# Nanobody mutations against an Asticcacaulis PIN domain protein

The nanobody covers a mostly helical surface of a PIN domain-containing protein from Asticcacaulis, where hydrophobic side chains lie among charged and polar ones. All structures and binding effects here come from computation, not experiment.

Target: MTAVLDSSAVLALLWREKGCDIVETYLRDAMISTINLAEVYTKCTERSVDPGVVASVLAKQSVTIVDFSAPQALLAGKLRQQTKALGLSLGDRACLAVAMMERATVVTADKPWANVGLNLKIVVIR

Starting nanobody: QVQLVESGGGLVQAGDSLRLSCAASGRTYSLIQMAWFRQAPGKEREFVAAISLLGGNTYYADSVRGRFTISKDNAKNTVNLRMNSLKSEDTAIYYCAAAEWVFLSLIGRPEEYDYWGQGTQVTVSS

Co-folded model of the target and the binder:
């Protein structure tokens, strides 16, 4: 099973928030967009945590880092209409774009994603 | 390379308290899990307590729950084990261990920990 992680899922994993055990079950063969990785690094910096901890955890679990490509950018832009009412950010839409192109399951801690109405499997961890 | 050094062991009487410390040095930025294990003569190494360094979550073996407290001191890069109401059965060599990541279901498994100290003796006389 191939999963794509948004930033909220990775943060829940690292800080052992509610649902982190669910994220753990999806880590094998998981992916993360460089956009979402930047969001995780930003949160680490804000909390005075060395971002190297993220790289170490992702590498140990063999998580694939997916560069944000021009086709993904176009798809993320097209997703605005379907996601605007739910308040999904550009970073959220980048995650969804990777999931759509890879036909992957989305793993997120954000409850509104359950209502996105896309043809995707979305796991909301809490 | 990470080096772990335990201190604080000694000879005490049943009912006494003792505090163990584990100092981590070297490339510690990637460590997010630390734990204490112990080994009595003729027995296998057993889990005592663990702490997640980012979120501070703590985990205990049933045999020590309510008597032992694991904590961290981020300023000194140390993890402490406060042992109250000591029993003769607590007599063992206590080892500090650390890892970059350990799944929650495996937190008590010695083989999941990458780095180990040399151990400190705790002897509880009746």
């Amino acid at each position: 099973m191939t999963a794509v992680l948004d930033s909220s899922a990775v943060l829940a994993l690292l800080w052992r928030e509610k649902g982190c055990d669910i994220v753990e079950t999806y880590l094998r063969d998981a992916m993360i967009s460089t956009i979402n990785l930047a969001e995780v690094y930003t949160k680490c910096t804000e909390r005075s945590v060395d971002p190297g901890v993220v790289a170490s955890v992702l590498a140990k679990q063999s998580v694939t880092i997916v560069d944000f490509s021009a086709p993904q950018a176009l798809l993320a832009g097209k997703l605005r209409q379907q996601t605007k009412a739910l308040g999904l950010s550009l970073g959220d839409r980048a995650c969804l774009a990777v999931a759509m192109m890879e036909r992957a399951t989305v793993v997120t801690a954000d409850k509104p994603w359950a209502n996105v109405g896309l043809n995707l499997k979305i796991v909301v961890i809490r | 390379q990470v080096q772990l050094v335990e201190s604080g062991g000694g000879l005490v009487q049943a009912g006494d308290s003792l505090r163990l410390s584990c100092a981590a040095s070297g490339r510690t930025y990637s460590l997010i899990q630390m734990a204490w294990f112990r080994q009595a003569p003729g027995k296998e190494r057993e889990f005592v307590a663990a702490i997640s360094l980012l979120g501070g979550n703590t985990y205990y073996a049933d045999s020590v729950r309510g008597r032992f407290t694991i904590s961290k001191d981020n300023a000194k890069n140390t993890v402490n084990l406060r042992m109250n109401s000591l029993k003769s059965e607590d007599t063992a060599i206590y080892y500090c261990a650390a890892a970059e990541w350990v799944f929650l279901s495996l937190i008590g498994r010695p083989e999941e920990y990458d780095y180990w100290g040399q151990g400190t003796q705790v002897t509880v006389s009746s």

Numbering is sequential along each chain, with no antibody scheme. Residues belong to the binder unless marked as the target's. Each round mutates the template, the best design so far.

Initially, CDR1 and CDR2 lie against target L14, W15, V49 and V53, while CDR3 reaches target L13, E24, L27, V57, K60 and Q61. All three loops contact target R16.

## Round 1: G55S, Y59L, L104F

Once these mutations are introduced, the nanobody becomes a weaker binder in the prediction. In the template, CDR2's G55 and Y59 graze target W15 and R16 respectively, and CDR3's L104 backbone hydrogen-bonds to target E24. The variant cannot be placed reliably, so its contacts offer no explanation.

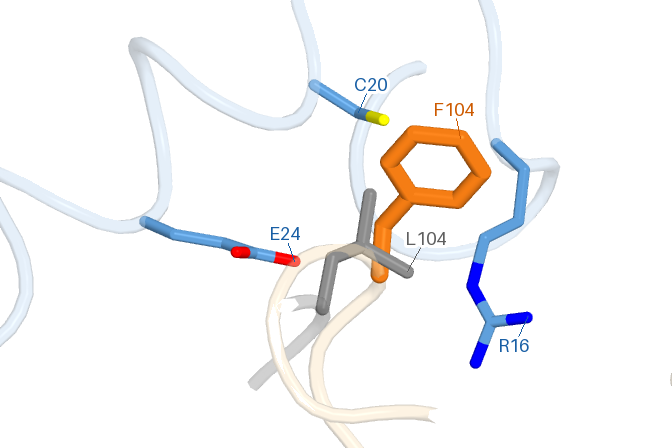
L104F near target R16, C20 and E24, with the old side chain gray, the new one orange and target residues blue. These views use one predicted model apiece and draw its polar contacts as dashes; some don't hold up in repeat predictions, and the text doesn't count them.

## Round 2: G55S, F103Y

This pair makes predicted binding weaker. F103 in CDR3 rests against target E24, L27 and Q61. Both mutations add a hydroxyl that may be costly to bury, though the variant's position is too uncertain to tell.

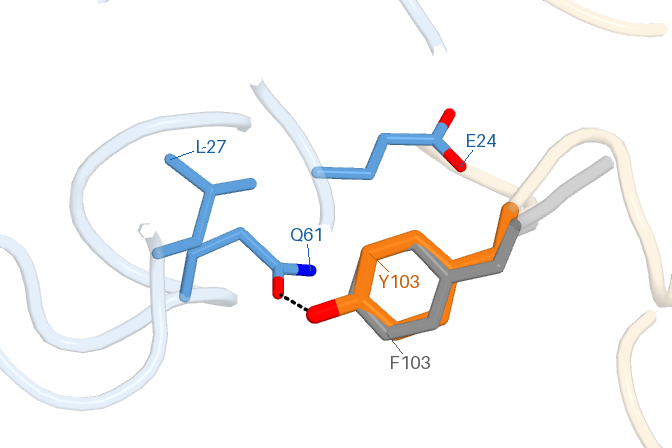
F103Y beside target E24, L27 and Q61.

## Round 3: Y29L, L54R, F103K

Judged against the template, this variant's modelled hold is far looser. CDR1's Y29 lies against target D50 and G52, and CDR2's L54 against target L14, W15 and V49. No dependable pose emerges, but arginine plausibly suits that hydrophobic patch poorly. F103K adds another charge.

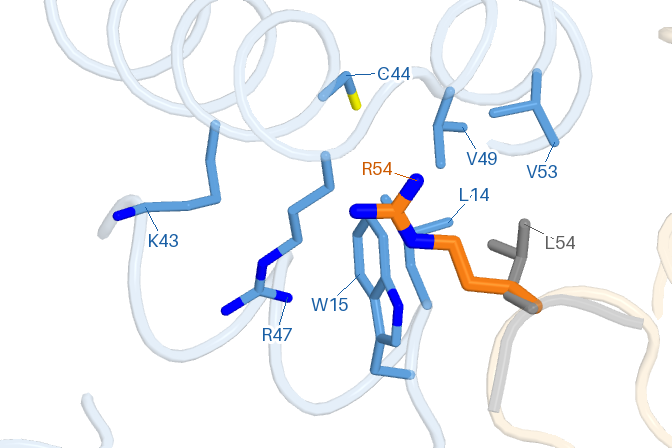
L54R, overlaid on the template's pose, near target L14, W15, R47 and V49.

## Round 4: G55T, I107V

Per the model, these mutations probably impair recognition severely. CDR3's I107 has no steady target contact, and the variant's placement is unresolved. Branched threonine might strain a loop shape that glycine allows.

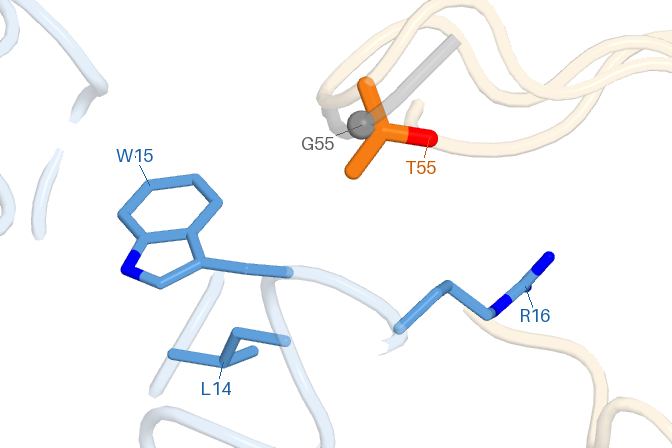
G55T beside target L14, W15 and R16.

## Round 5: W101F, F103R

For the complex, this CDR3 pair is predicted to be affinity-enhancing, and the variant becomes the template.

W101 contacts target L13, R16 and V57. The smaller F101 keeps target L13 and V57, exchanges target R16 for E24 and Q61, and adds a backbone hydrogen bond to target K60. R103 gives up target L27, stays against target E24 and hydrogen-bonds to target Q61. Arginine's long, polar-tipped chain seems suited to this acidic and polar edge, but neither mutation is tested alone.

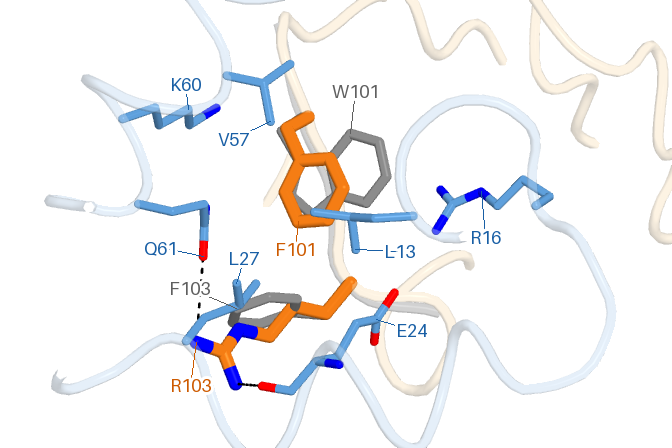
W101F and F103R among target L13, R16, E24, L27, V57, K60 and Q61.

## Round 6: L54I, L104N

With these mutations, the nanobody is expected to become a much weaker binder. L54 sits in the hydrophobic patch, its backbone bonded to target W15, while L104's backbone bonds to target E24. Isoleucine preserves hydrophobicity and asparagine does not, but no trustworthy pose shows which change matters.

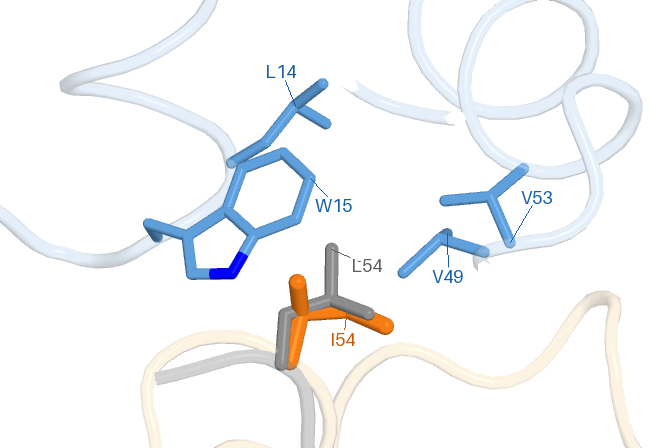
L54I, overlaid on the template's pose, near target L14, W15, V49 and V53.

## Round 7: N57S, F101I, R103P

This trio makes computed binding much weaker. CDR2's N57 leans on target R16, and serine shortens it. Isoleucine removes the ring facing target L13 and V57, while proline cannot supply R103's hydrogen bond. Any of these could contribute, as the new arrangement is uncertain.

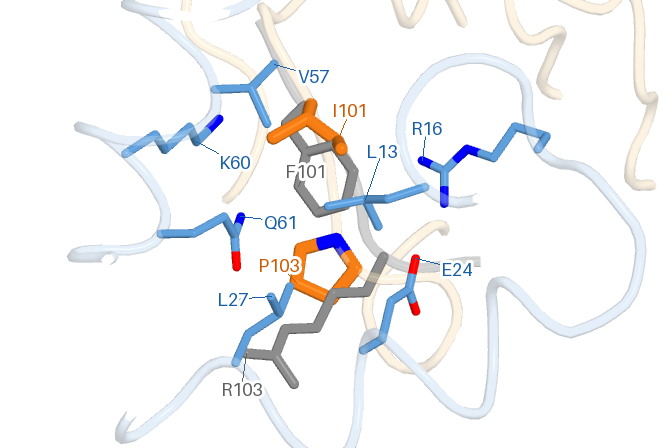
F101I and R103P near target L13, E24, V57 and Q61.

## Round 8: S30T, S52G, A99D

This variant's predicted hold is far looser than the template's. CDR1's S30 brushes target V53 and S56, and CDR3's A99 brushes target K60. Glycine removes the hydroxyl of CDR2's S52, which hydrogen-bonds to target R16. Aspartate might pair with target K60, but no reliable structure supports that.

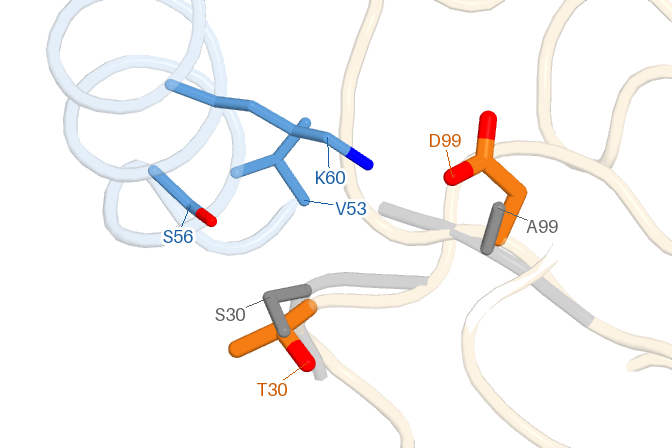
S30T and A99D, overlaid on the template's pose, near target V53, S56 and K60.

## Round 9: S30R, L104N

The model suggests this pair greatly impairs recognition. Arginine adds bulk near target V53 and S56, and the variant finds no convincing placement. L104N recurs from round 6, hinting that leucine's side chain matters beyond its backbone bond.

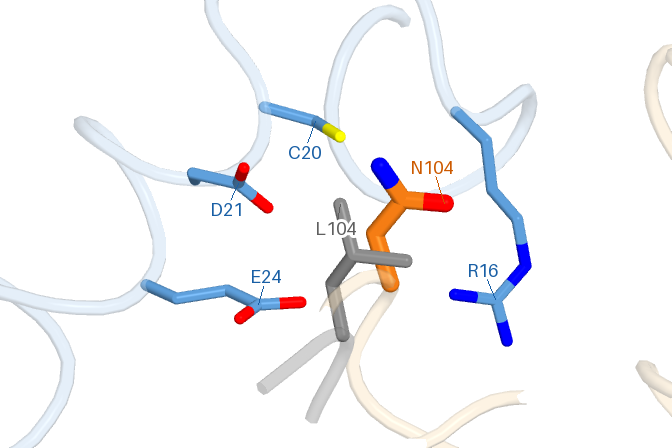
L104N beside target R16, C20, D21 and E24.

## Round 10: Q33D, L54I, N57P

Together these mutations are affinity-enhancing in the model, and all three enter the template.

In CDR1, Q33's hydrogen bond to target R16 becomes a salt bridge from D33. I54 retains leucine's contacts, and P57 still rests on target R16, perhaps stiffening CDR2. Y59 now packs against target R16 and R103 against target L27 and Q61, while S52 loses its hydrogen bond. Charge pairing is a plausible reason for the gain, though it is not isolated. The tolerance of I54 casts further suspicion on L104N in round 6.

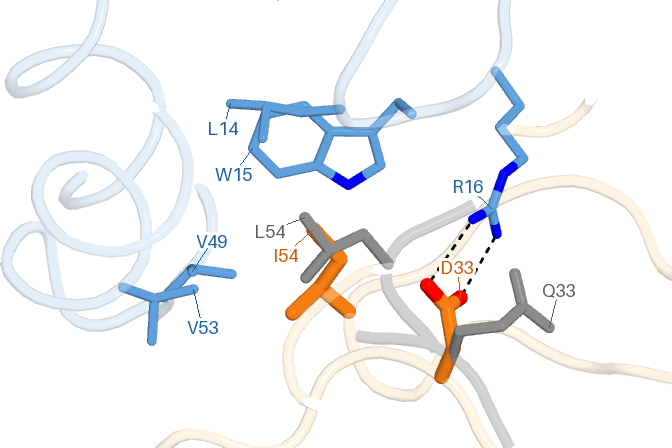
L54I and Q33D near target L14, W15, R16, V49 and V53.

## Round 11: D33G, F101A, L104N

Once these are introduced, the nanobody becomes a far weaker binder by prediction. They remove the acid paired with target R16, the ring against target L13, V57 and Q61, and the leucine now touching target C20. The variant's pose is undetermined, and all three losses may count.

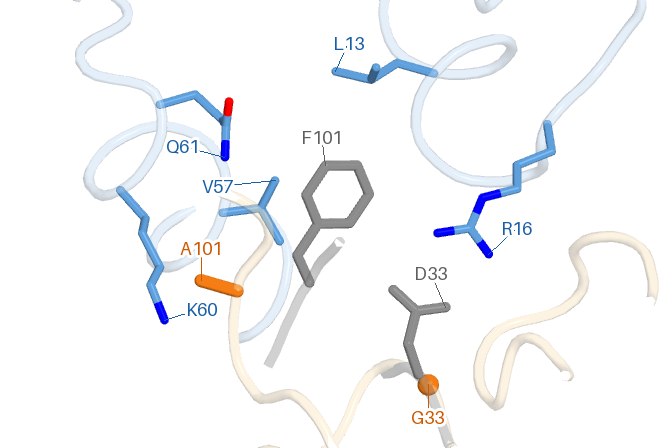
F101A and D33G, overlaid on the template's pose, near target L13, R16, V57 and Q61.

## Round 12: S52Y, Y59W, L104H

These mutations make modelled binding much weaker. S52 skims target R16 and Y59 lies against it, so larger rings could crowd that arginine. Histidine puts a polar ring in leucine's place by target C20. Without a credible pose, these explanations stay tentative.

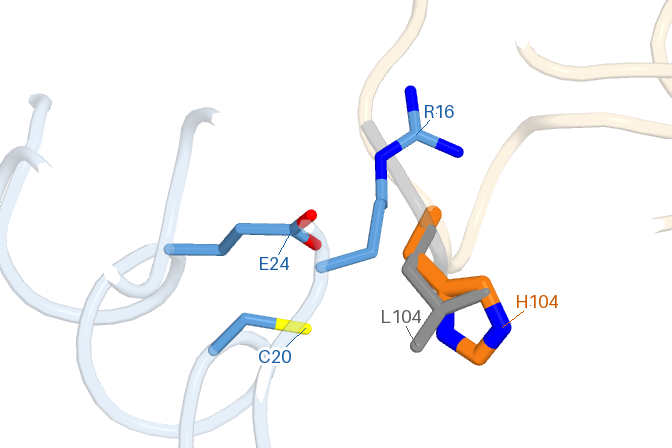
L104H beside target R16, C20 and E24.

## Round 13: S52T, I54L, Y59F

Against the template, this variant's computed grip is far looser. T52 touches target R16 as lightly as serine does, and L54 matches isoleucine's contacts. F59 loses steady contact with target R16, suggesting a role for tyrosine's hydroxyl, though this hardly explains so large a drop.

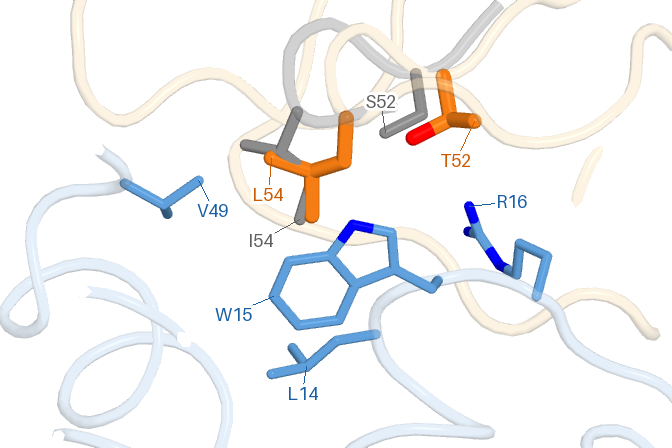
I54L and S52T near target L14, W15, R16 and V49.

## Round 14: P57Q, E100Q

Per the model, this pair probably impairs recognition. Q57 stays against target R16 and gains a hydrogen bond to target W15's backbone, but Y59 loses its packing. In CDR3, E100's hydrogen bond to target S56 gives way to faint contact with target S56 and V57. The losses apparently outweigh the new bond.

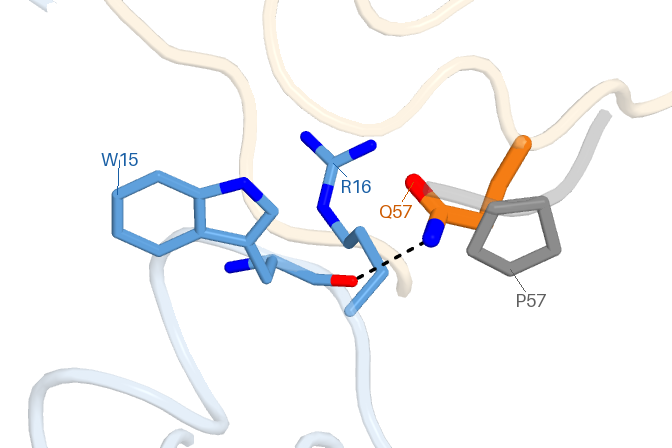
P57Q beside target W15 and R16.

## Round 15: E100Y, D114W

This CDR3 pair is predicted to be strongly affinity-reducing. Y100 trades the hydrogen bond to target S56 for packing against target K60. W114 only grazes that lysine, where D114 forms a salt bridge. Aromatic bulk seems a poor substitute for these acids.

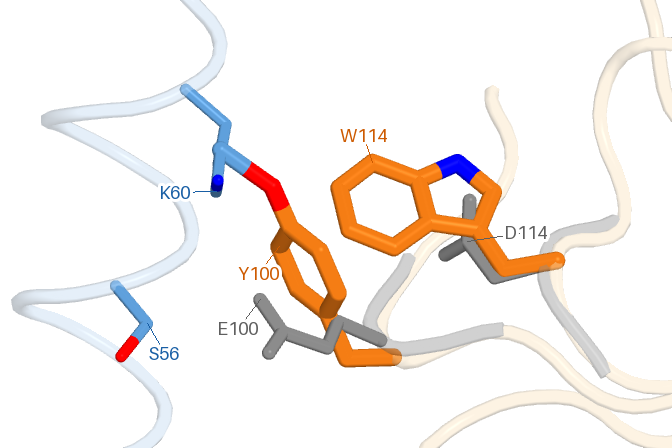
E100Y and D114W near target S56 and K60.

## Round 16: I54Y, G55S, E100Y

With this trio, the nanobody is expected to bind far more weakly. Y54 keeps target W15 and V49 but loses target L14 and the backbone bond to target W15. S55 gains a hydrogen bond to target W15's backbone, while Y100 abandons target S56 and merely brushes target V53. Y59 and L104 also lose their packing, suggesting a wider disturbance.

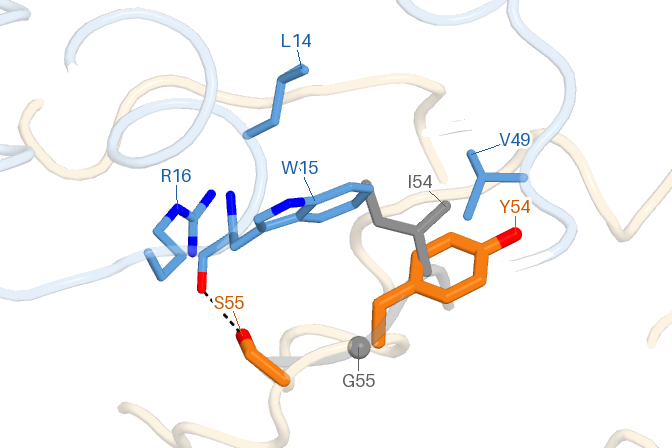
I54Y and G55S near target L14, W15, R16 and V49.

## The final design

The round 10 design is best overall, carrying Q33D, L54I, N57P, W101F and F103R. It is predicted to bind far better than the start, with moderate confidence in its interface.

Final nanobody: QVQLVESGGGLVQAGDSLRLSCAASGRTYSLIDMAWFRQAPGKEREFVAAISLIGGPTYYADSVRGRFTISKDNAKNTVNLRMNSLKSEDTAIYYCAAAEFVRLSLIGRPEEYDYWGQGTQVTVSS

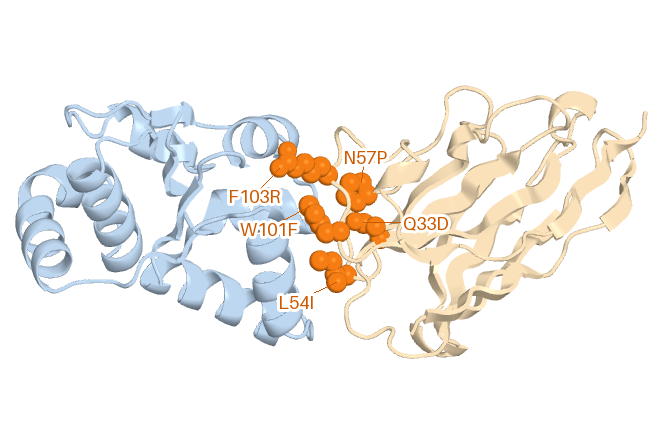
The final complex, with the target pale blue, the binder pale orange and side chains differing from the start as orange spheres.

## What this target wants

The predictions favor surrounding target R16 with an acid at 33, packing from P57 and Y59, and a backbone bond from V102. Hydrophobic areas suit I32 against target V53, an aliphatic residue at 54 against target L14, W15 and V49, and phenylalanine at 101 against target L13 and V57.

Along CDR3, they favor R103 reaching target Q61, L104 against target C20, and hydrogen bonds from L104's backbone and S105 to target E24. Acids at 100 and 114 engage target S56 and K60.

Variants that replace G55, Y59, L104 or these acids, or put arginine or tyrosine at 54, all fare worse in the model. Such changes look best avoided, although each is tested only alongside other mutations.